# Mutating a nanobody interface against CutA

## The starting design

The design is a nanobody (VHH) directed at the divalent-cation tolerance protein CutA from Actinomycetes.

Target sequence: MSDQLCTVTITAESAEWLAGFIRGLVSNRLAACGNVIPAVRSIYAWDGEVQDDPEALALIHTRAEHVAAIVARADAEHPYDTPQVLAMPITESHPGYRQWVIDQTEPLSDAATR

Starting nanobody: QVQLVESGGGSVQAGGSLRLSCAASGNISIISVMGWFRQAPGKEREGVAALTVRNGVTYYADSVKGRFTVSLDNAKNTVYLQMNSLKPEDTALYYCAARKKRLSPRMLNPNQYDYWGQGTQVTVSA

The two are predicted to dock like this:
Amino acid sequence: MSDQLCTVTITAESAEWLAGFIRGLVSNRLAACGNVIPAVRSIYAWDGEVQDDPEALALIHTRAEHVAAIVARADAEHPYDTPQVLAMPITESHPGYRQWVIDQTEPLSDAATR
Amino acid sequence: QVQLVESGGGSVQAGGSLRLSCAASGNISIISVMGWFRQAPGKEREGVAALTVRNGVTYYADSVKGRFTVSLDNAKNTVYLQMNSLKPEDTALYYCAARKKRLSPRMLNPNQYDYWGQGTQVTVSA
């Protein structure tokens, strides 16, 4: 459980907001890293109409046990009323990269001793 | 319906300060963002500042960053725009605006705002 990895996706109006959000996660060891894709098109139904809005997208790599904290942090900080924050389990990975993600994040069992 | 009433406009010399107020009334529970826009003669209306009601995240146009501050008094349902270090190019009719909830909003896009005040004039002399 503590060694299960996830990628969390988040969209926002700007890549700069996402970069700042990721910086906070990395600094607090809630995530190992994140990629920011500066331009995506978000196609969705809202209020009875199909929308097509420019956004940025982040892919954030971390332990599964930190997803709840990331969701809570996004709920507190994200400007949207209903932000996209989705987690996808990583079923297989390069073993060196997996270990690096684990090394860069704070396991919940150790957080209480800090 | 939501009603917005601006106040606080006026004339000042360059370098001066003004504080705009916008009182919101009516069905305000549907509002997710409060914003300030301005329109100078012969120009398009442009976004100045915005603030999310849920968690207070602020946005500013590059031309006003560091000089203007948007804030919200939830008890009074009033949004403020503190304008410091005013320049003649800040001269414009300033509008308060409000927007309903939306999934992926663009905060300074006037086309996404549903309710508008009447505007208050700000004039900055050299």

Numbering is sequential along each chain, without an antibody scheme. All structures and mutational effects here come from computational prediction, not measurement.

The nanobody sits on two of its loops. From CDR2, Arg54 and Asn55 hydrogen-bond to the target backbone between Asp75 and Tyr80, where a helix runs into a loop, while Thr52, Val57 and Tyr59 rest against target Pro79. CDR3 lies over the target strands bearing Tyr44, Trp46 and Glu55, and reaches the target loops at Glu13 and Tyr80. Each round mutates the reference, the best design up to that point.

## Round 1: Arg102Phe + Pro105Ile

In CDR3, Arg102 hydrogen-bonds to target Gln51 and forms a salt bridge with Asp53, while Pro105 leans on target Tyr80. The predicted effect is strongly negative. No reliable binding position emerges, so lost polar bonds and a loosened loop remain only possible explanations.

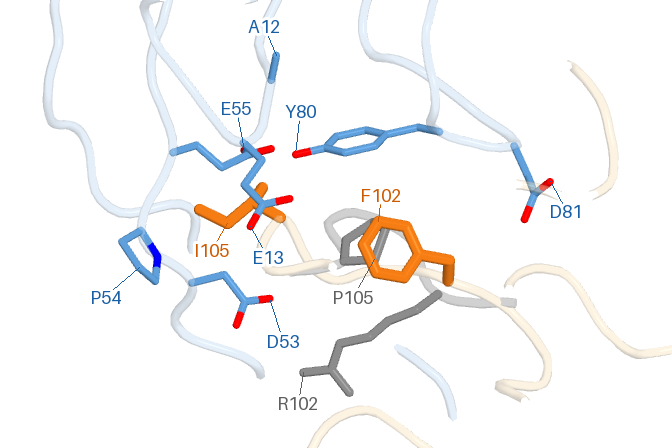
Arg102Phe + Pro105Ile laid onto the reference pose near target Asp53 and Tyr80, with old side chains gray, new ones orange and target residues blue. These views use one predicted model apiece and draw its polar contacts as dashes; some don't hold up in repeat predictions, and the text doesn't count them.

## Round 2: Ser29Asp + Ser104Lys + Met107Ser

Ser29 in CDR1 has no lasting contact. In CDR3, Ser104 lies against target Tyr44, Glu55 and Tyr80, hydrogen-bonding to Tyr44 and Glu55. Met107 touches target Pro79 and bonds through its backbone to Glu13. The combination is predicted to be advantageous and becomes the reference.

Lys104 forms a salt bridge with target Glu55, hydrogen-bonds to Thr11 and Gln84, and extends the packing to Ser42. Ser107 adds a side-chain bond to target Glu13, while Asp29 stays uninvolved. Elsewhere, binder Asn55 gains a bond to the target's Glu77 backbone, and Arg54 and Arg102 lose their salt bridges. Lysine's reach and charge plausibly suit this polar site, although the three mutations share the credit.

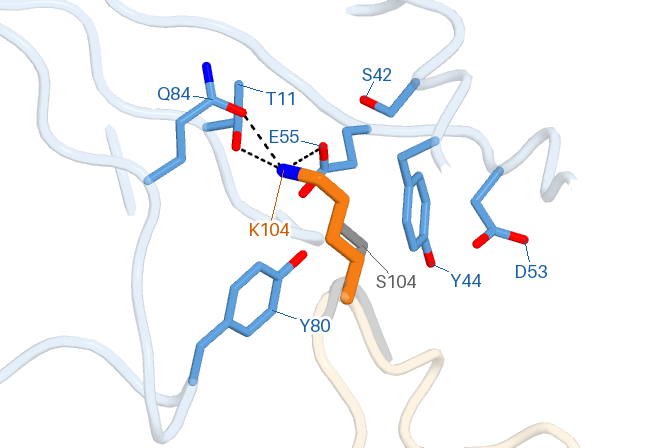
Ser104Lys among target Thr11, Tyr44, Glu55, Tyr80 and Gln84.

## Round 3: Val33Tyr

Val33 in CDR1 makes no consistent contact with the target. The variant is a better predicted binder, and Tyr33 is carried forward. The ring only grazes target Pro79 and Tyr80, which hardly explains the gain; it may support the neighbouring binder loops.

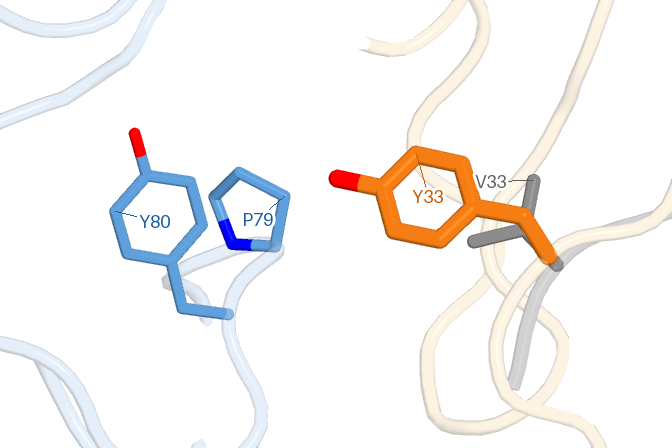
Val33Tyr beside target Pro79 and Tyr80.

## Round 4: Tyr33Arg

Arginine now replaces the CDR1 ring that skims target Pro79 and Tyr80. This is predicted to be highly damaging. Binder Arg33 and Thr52 both hydrogen-bond to the target's Pro79 backbone, and Arg54 gains polar contacts, but Thr52 stops packing on Pro79 and Leu103 leaves target Thr82. The new bonds apparently do not compensate for the disturbed fit.

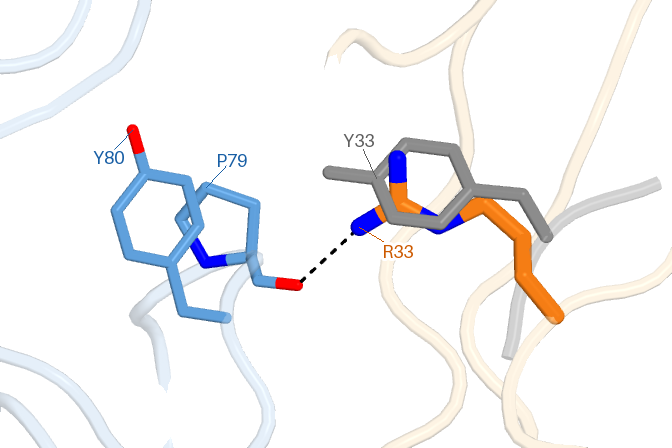
Tyr33Arg next to target Pro79 and Tyr80.

## Round 5: Lys104His + Ser107Met

Lys104 bonds to target Thr11, Glu55 and Gln84, and Ser107 to target Glu13. The result is a much poorer predicted binder. His104 still packs in the site but makes none of lysine's bonds, probably being too short and mostly uncharged, and Met107 merely brushes Glu13. New binder hydrogen bonds to target Asp81 and Thr82 do not offset the paired change.

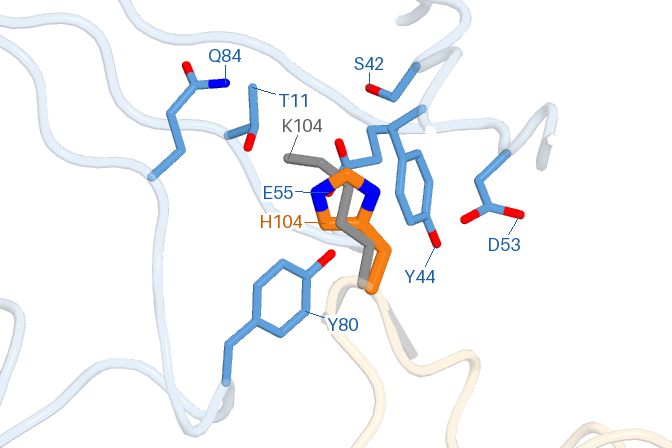
Lys104His with target Thr11, Tyr44, Asp53, Glu55 and Gln84.

## Round 6: Thr52Asn + Leu103Val + Ser107Asp

Thr52 in CDR2 rests on target Pro79. In CDR3, Leu103 covers target Tyr44, Trp46 and Thr82, and Ser107 bonds to target Glu13. Predicted binding falls sharply, and the complex cannot be placed with confidence. Valine may reach the aromatic patch poorly and aspartate may repel Glu13, but neither effect is isolated.

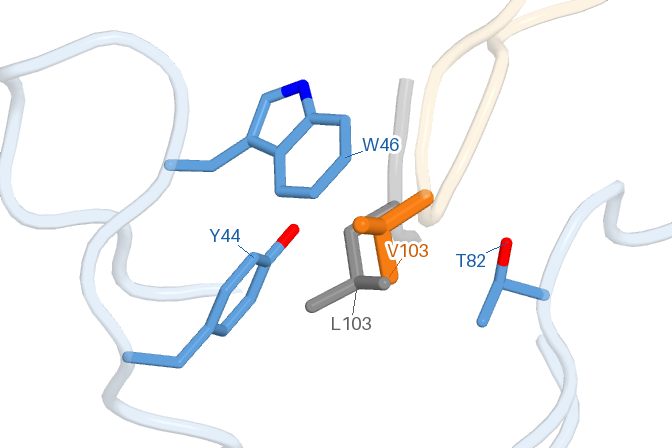
Leu103Val facing target Tyr44, Trp46 and Thr82.

## Round 7: Tyr33His + Arg106Ser + Leu108Gly

Tyr33 lightly touches target Pro79 and Tyr80. In CDR3, Arg106 pairs with target Glu13 and bonds to the Pro54 backbone, while Leu108 grazes Glu13. Together the mutations have a negative predicted effect. His33 makes no stable contact, and Ser106 and Gly108 only skim Glu13. Losing arginine's charge and reach is a likely contributor.

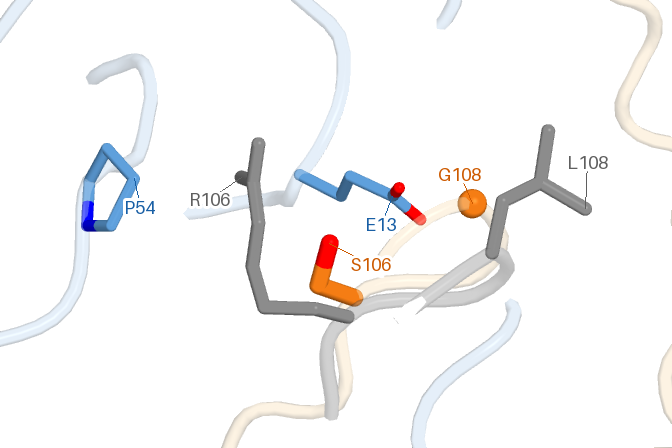
Arg106Ser + Leu108Gly near target Glu13 and Pro54.

## Round 8: Lys104Trp

Lys104, which packs among target Ser42, Tyr44, Glu55 and Tyr80 and supplies polar bonds, is changed alone. The predicted effect is severely negative. Trp104 retains some packing but loses target Tyr80, the Glu55 salt bridge and the bonds to Thr11 and Gln84. Binder Leu103 also comes off target Tyr44. The site seems to favor a slender, positively charged chain over aromatic bulk.

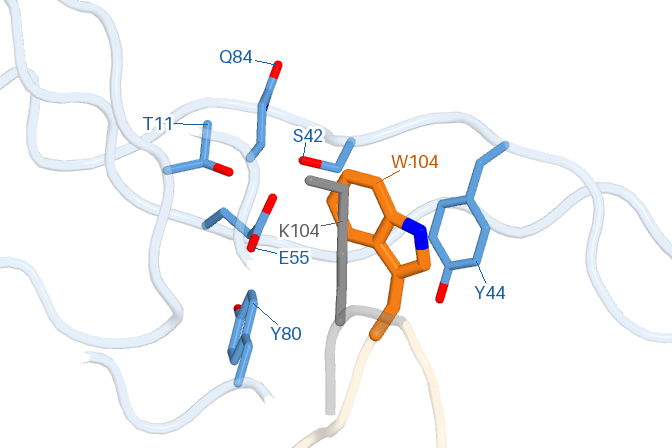
Lys104Trp among target Thr11, Ser42, Tyr44, Glu55, Tyr80 and Gln84.

## Round 9: Tyr33Ile + Ser107Ala

Tyr33 borders target Pro79 and Tyr80, and Ser107 holds target Glu13 through both backbone and side chain. This pair yields a poorer predicted binder. Ala107 keeps the backbone bond but has no hydroxyl to offer, and Ile33 has no regular partner. Either loss could be responsible.

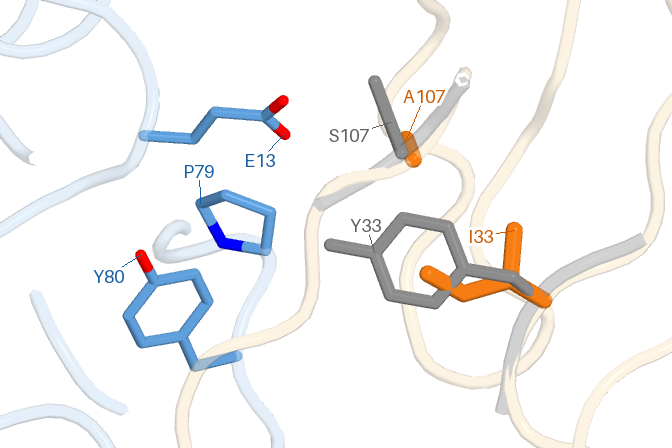
Tyr33Ile + Ser107Ala with target Glu13, Pro79 and Tyr80.

## Round 10: Tyr33Asn + Leu103Ile

Tyr33 sits at the edge of target Pro79 and Tyr80, and Leu103 on target Tyr44, Trp46 and Thr82. The mutations are predicted to be damaging. Ile103 keeps leucine's partners, whereas Asn33 loses touch with the target and binder Lys104 slips off target Tyr80. Removal of the ring may matter, though isoleucine's different branching cannot be excluded.

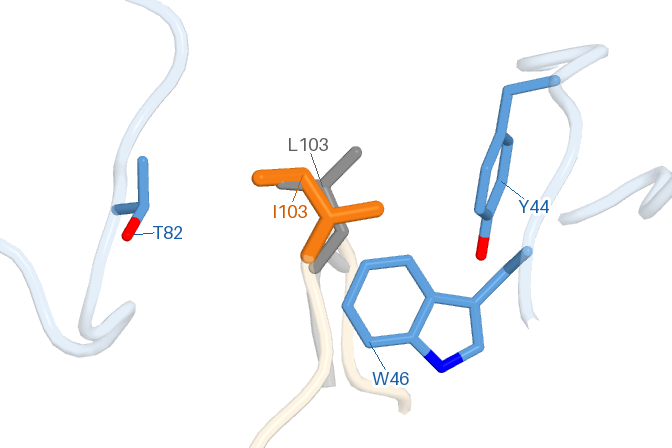
Leu103Ile against target Tyr44, Trp46 and Thr82.

## Round 11: Val57Pro + Arg102Ala + Arg106Tyr

Val57 in CDR2 contacts target Pro79. Arg102 now lies on target Trp46 and bonds to Gln51, while Arg106 engages target Glu13 and Pro54. The variant is a far poorer predicted binder, with no dependable pose. Removing both arginines could weaken attraction to this acidic surface, and proline could distort CDR2.

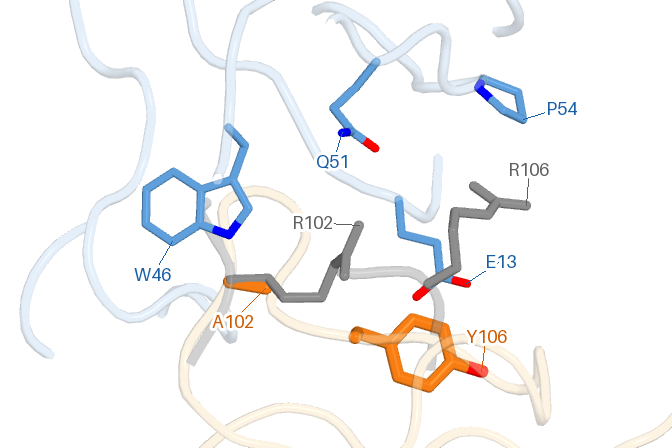
Arg102Ala + Arg106Tyr laid onto the reference pose, with target Glu13, Trp46, Gln51 and Pro54.

## Round 12: Arg102Trp + Arg106Leu + Ser107Asn

Arg102 contacts target Trp46 and Gln51, while Arg106 and Ser107 converge on target Glu13. The set is predicted to be very damaging. Its placement is too uncertain to read contacts from, but hydrophobic replacements for the arginines would forfeit charge complementarity, including the Glu13 salt bridge.

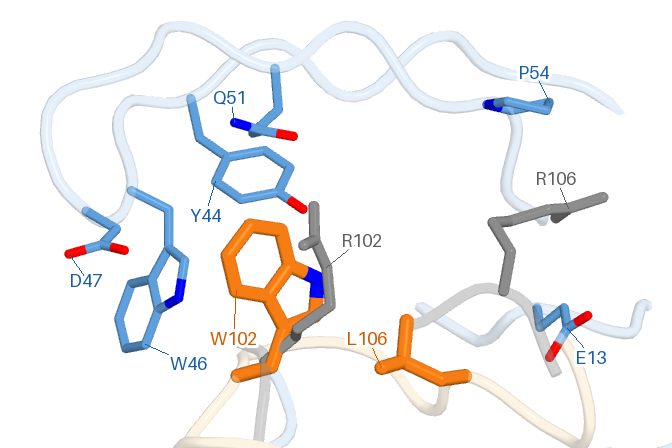
Arg102Trp + Arg106Leu near target Glu13, Trp46, Gln51 and Pro54.

## Round 13: Arg102Tyr + Leu103Asn

These CDR3 neighbours share target Trp46, with Arg102 also reaching Gln51 and Leu103 reaching Tyr44 and Thr82. The predicted effect is negative and large. Tyr102 preserves arginine's contacts without its charge, while Asn103 stays on the aromatic rings but loses Thr82. A polar amide probably suits this greasy patch poorly, although the lost charge may also count.

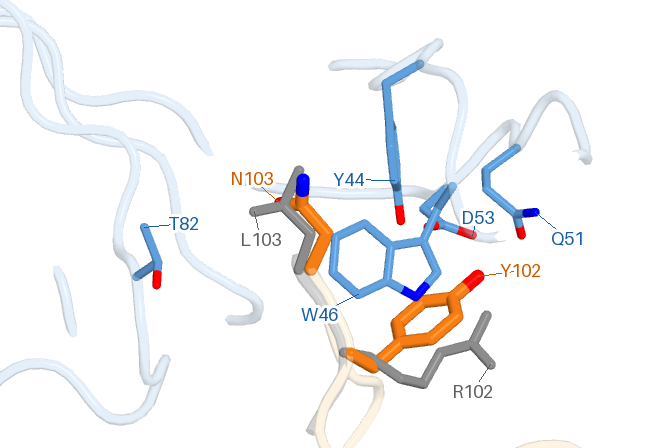
Arg102Tyr + Leu103Asn with target Tyr44, Trp46, Gln51 and Thr82.

## Round 14: Arg99Ile + Pro105Tyr

In CDR3, Arg99 has no persistent target contact and Pro105 packs against target Tyr80. The predicted effect is positive, making this variant the reference. Tyr105 keeps that packing and adds a hydrogen bond to target Asp81, as does binder Ser32. Binder Tyr59 shifts from target Pro79 to Glu13. Tyrosine's ring and hydroxyl offer a plausible explanation, though Ile99, still without contacts, could help indirectly.

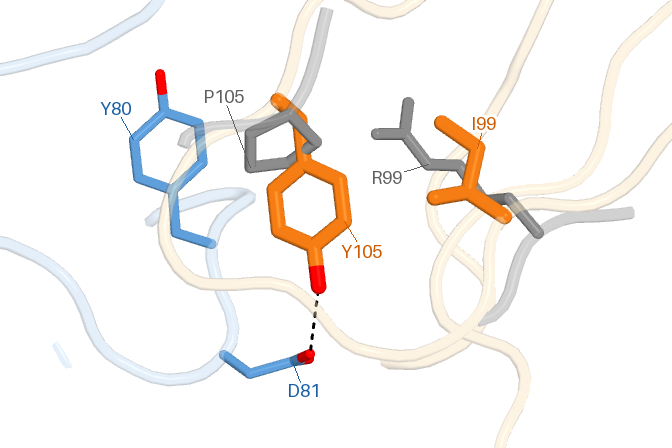
Arg99Ile + Pro105Tyr with target Tyr80 and Asp81.

## Round 15: Asn55Gly + Tyr59Asn + Ser107Gly

Asn55 in CDR2 bonds to the backbone of target Ala76, Glu77 and His78. Tyr59 packs against target Glu13, to which Ser107 bonds. A much poorer predicted binder results, and no credible arrangement is found. The glycines remove hydrogen-bonding side chains and may loosen both loops, but individual effects are unresolved.

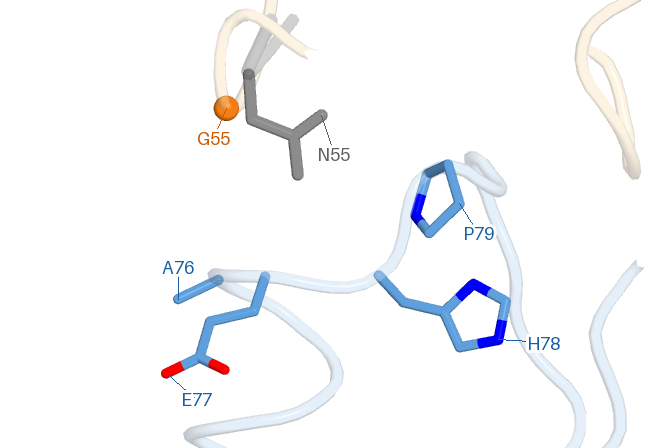
Asn55Gly beside target Ala76, Glu77, His78 and Pro79.

## Round 16: Asn55Asp + Tyr105Phe

Asn55 bonds to the target backbone at the helix end, and Tyr105 contacts target Tyr80 and Asp81. Both substitutions roughly preserve shape, and together they are predicted to be strongly damaging.

Asp55 only brushes target Ala76 and His78, and binder Arg54 loses its bonds to the Asp75 and Tyr80 backbone. Aspartate lacks the amide donor that backbone carbonyls need, and its charge probably suits a helix's C-terminal end badly. Phe105 stays on Tyr80 but cannot bond to Asp81. Both losses may contribute.

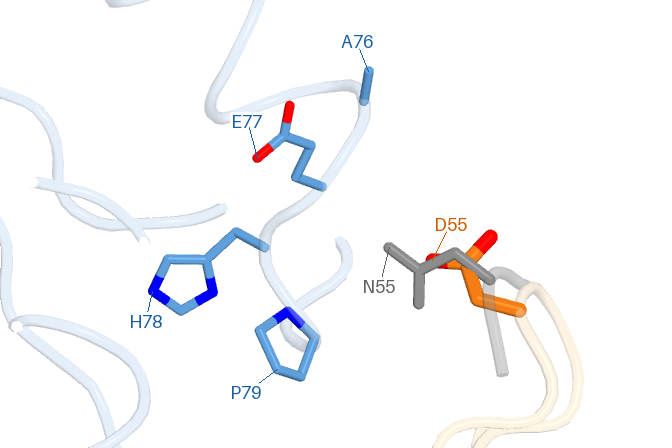
Asn55Asp near target Ala76, Glu77, His78 and Pro79.

## Round 17: Leu108Asn

Leu108 in CDR3 makes only glancing contact with target Glu13. Its replacement has a negative predicted effect. Asn108 has no steady target partner, while binder Tyr33 gains a bond to target Glu13 and Tyr59 regains target Pro79. These contacts do not explain the decline; leucine may help shape CDR3.

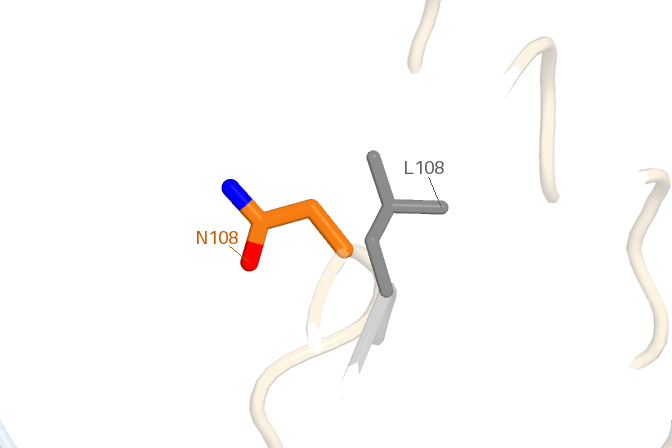
Leu108Asn, with no target residue close enough to be drawn.

## The final design

The best design is that of round 14, carrying Ser29Asp + Val33Tyr + Arg99Ile + Ser104Lys + Pro105Tyr + Met107Ser. It is a far better predicted binder than the start, with a confidently modelled interface.

Final nanobody: QVQLVESGGGSVQAGGSLRLSCAASGNIDIISYMGWFRQAPGKEREGVAALTVRNGVTYYADSVKGRFTVSLDNAKNTVYLQMNSLKPEDTALYYCAAIKKRLKYRSLNPNQYDYWGQGTQVTVSA

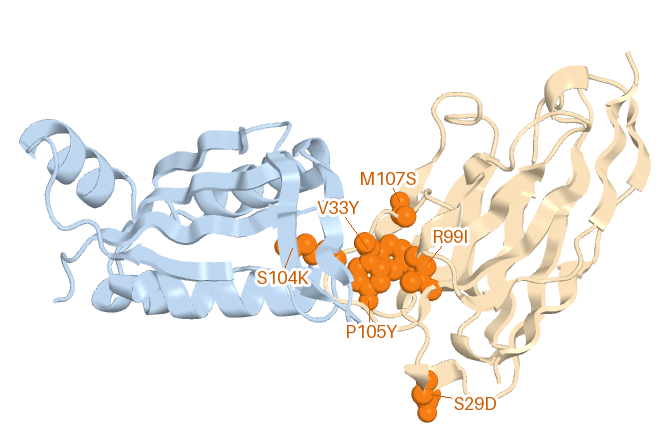
The final complex, with the target pale blue, the binder pale orange and side chains that differ from the start as orange spheres.

## What CutA wants from a binder

In CDR3, the predictions favor a long, positive Lys104 reaching target Glu55, Thr11 and Gln84, beside a hydrophobic Leu103 on target Tyr44, Trp46 and Thr82. They favor Arg102 at target Trp46 and Gln51, a hydroxyl-bearing Tyr105 spanning target Tyr80 and Asp81, and Arg106 with a small, polar Ser107 at target Glu13.

In CDR2, the favored arrangement has Arg54 and Asn55 donating hydrogen bonds to the target backbone around the helix end, with Thr52 and Val57 against target Pro79. Binder Tyr33 and Leu108 are preferred despite their marginal contacts. Single mutations test only positions 33, 104 and 108, so the other preferences are less certain.

The predictions argue against rings at binder position 104, arginine at 33, shorter or polar residues at 103, acids at 55 or 107, and removal of the arginines at 102 and 106. Extra hydrogen bonds do not ensure better predicted binding when existing packing is lost.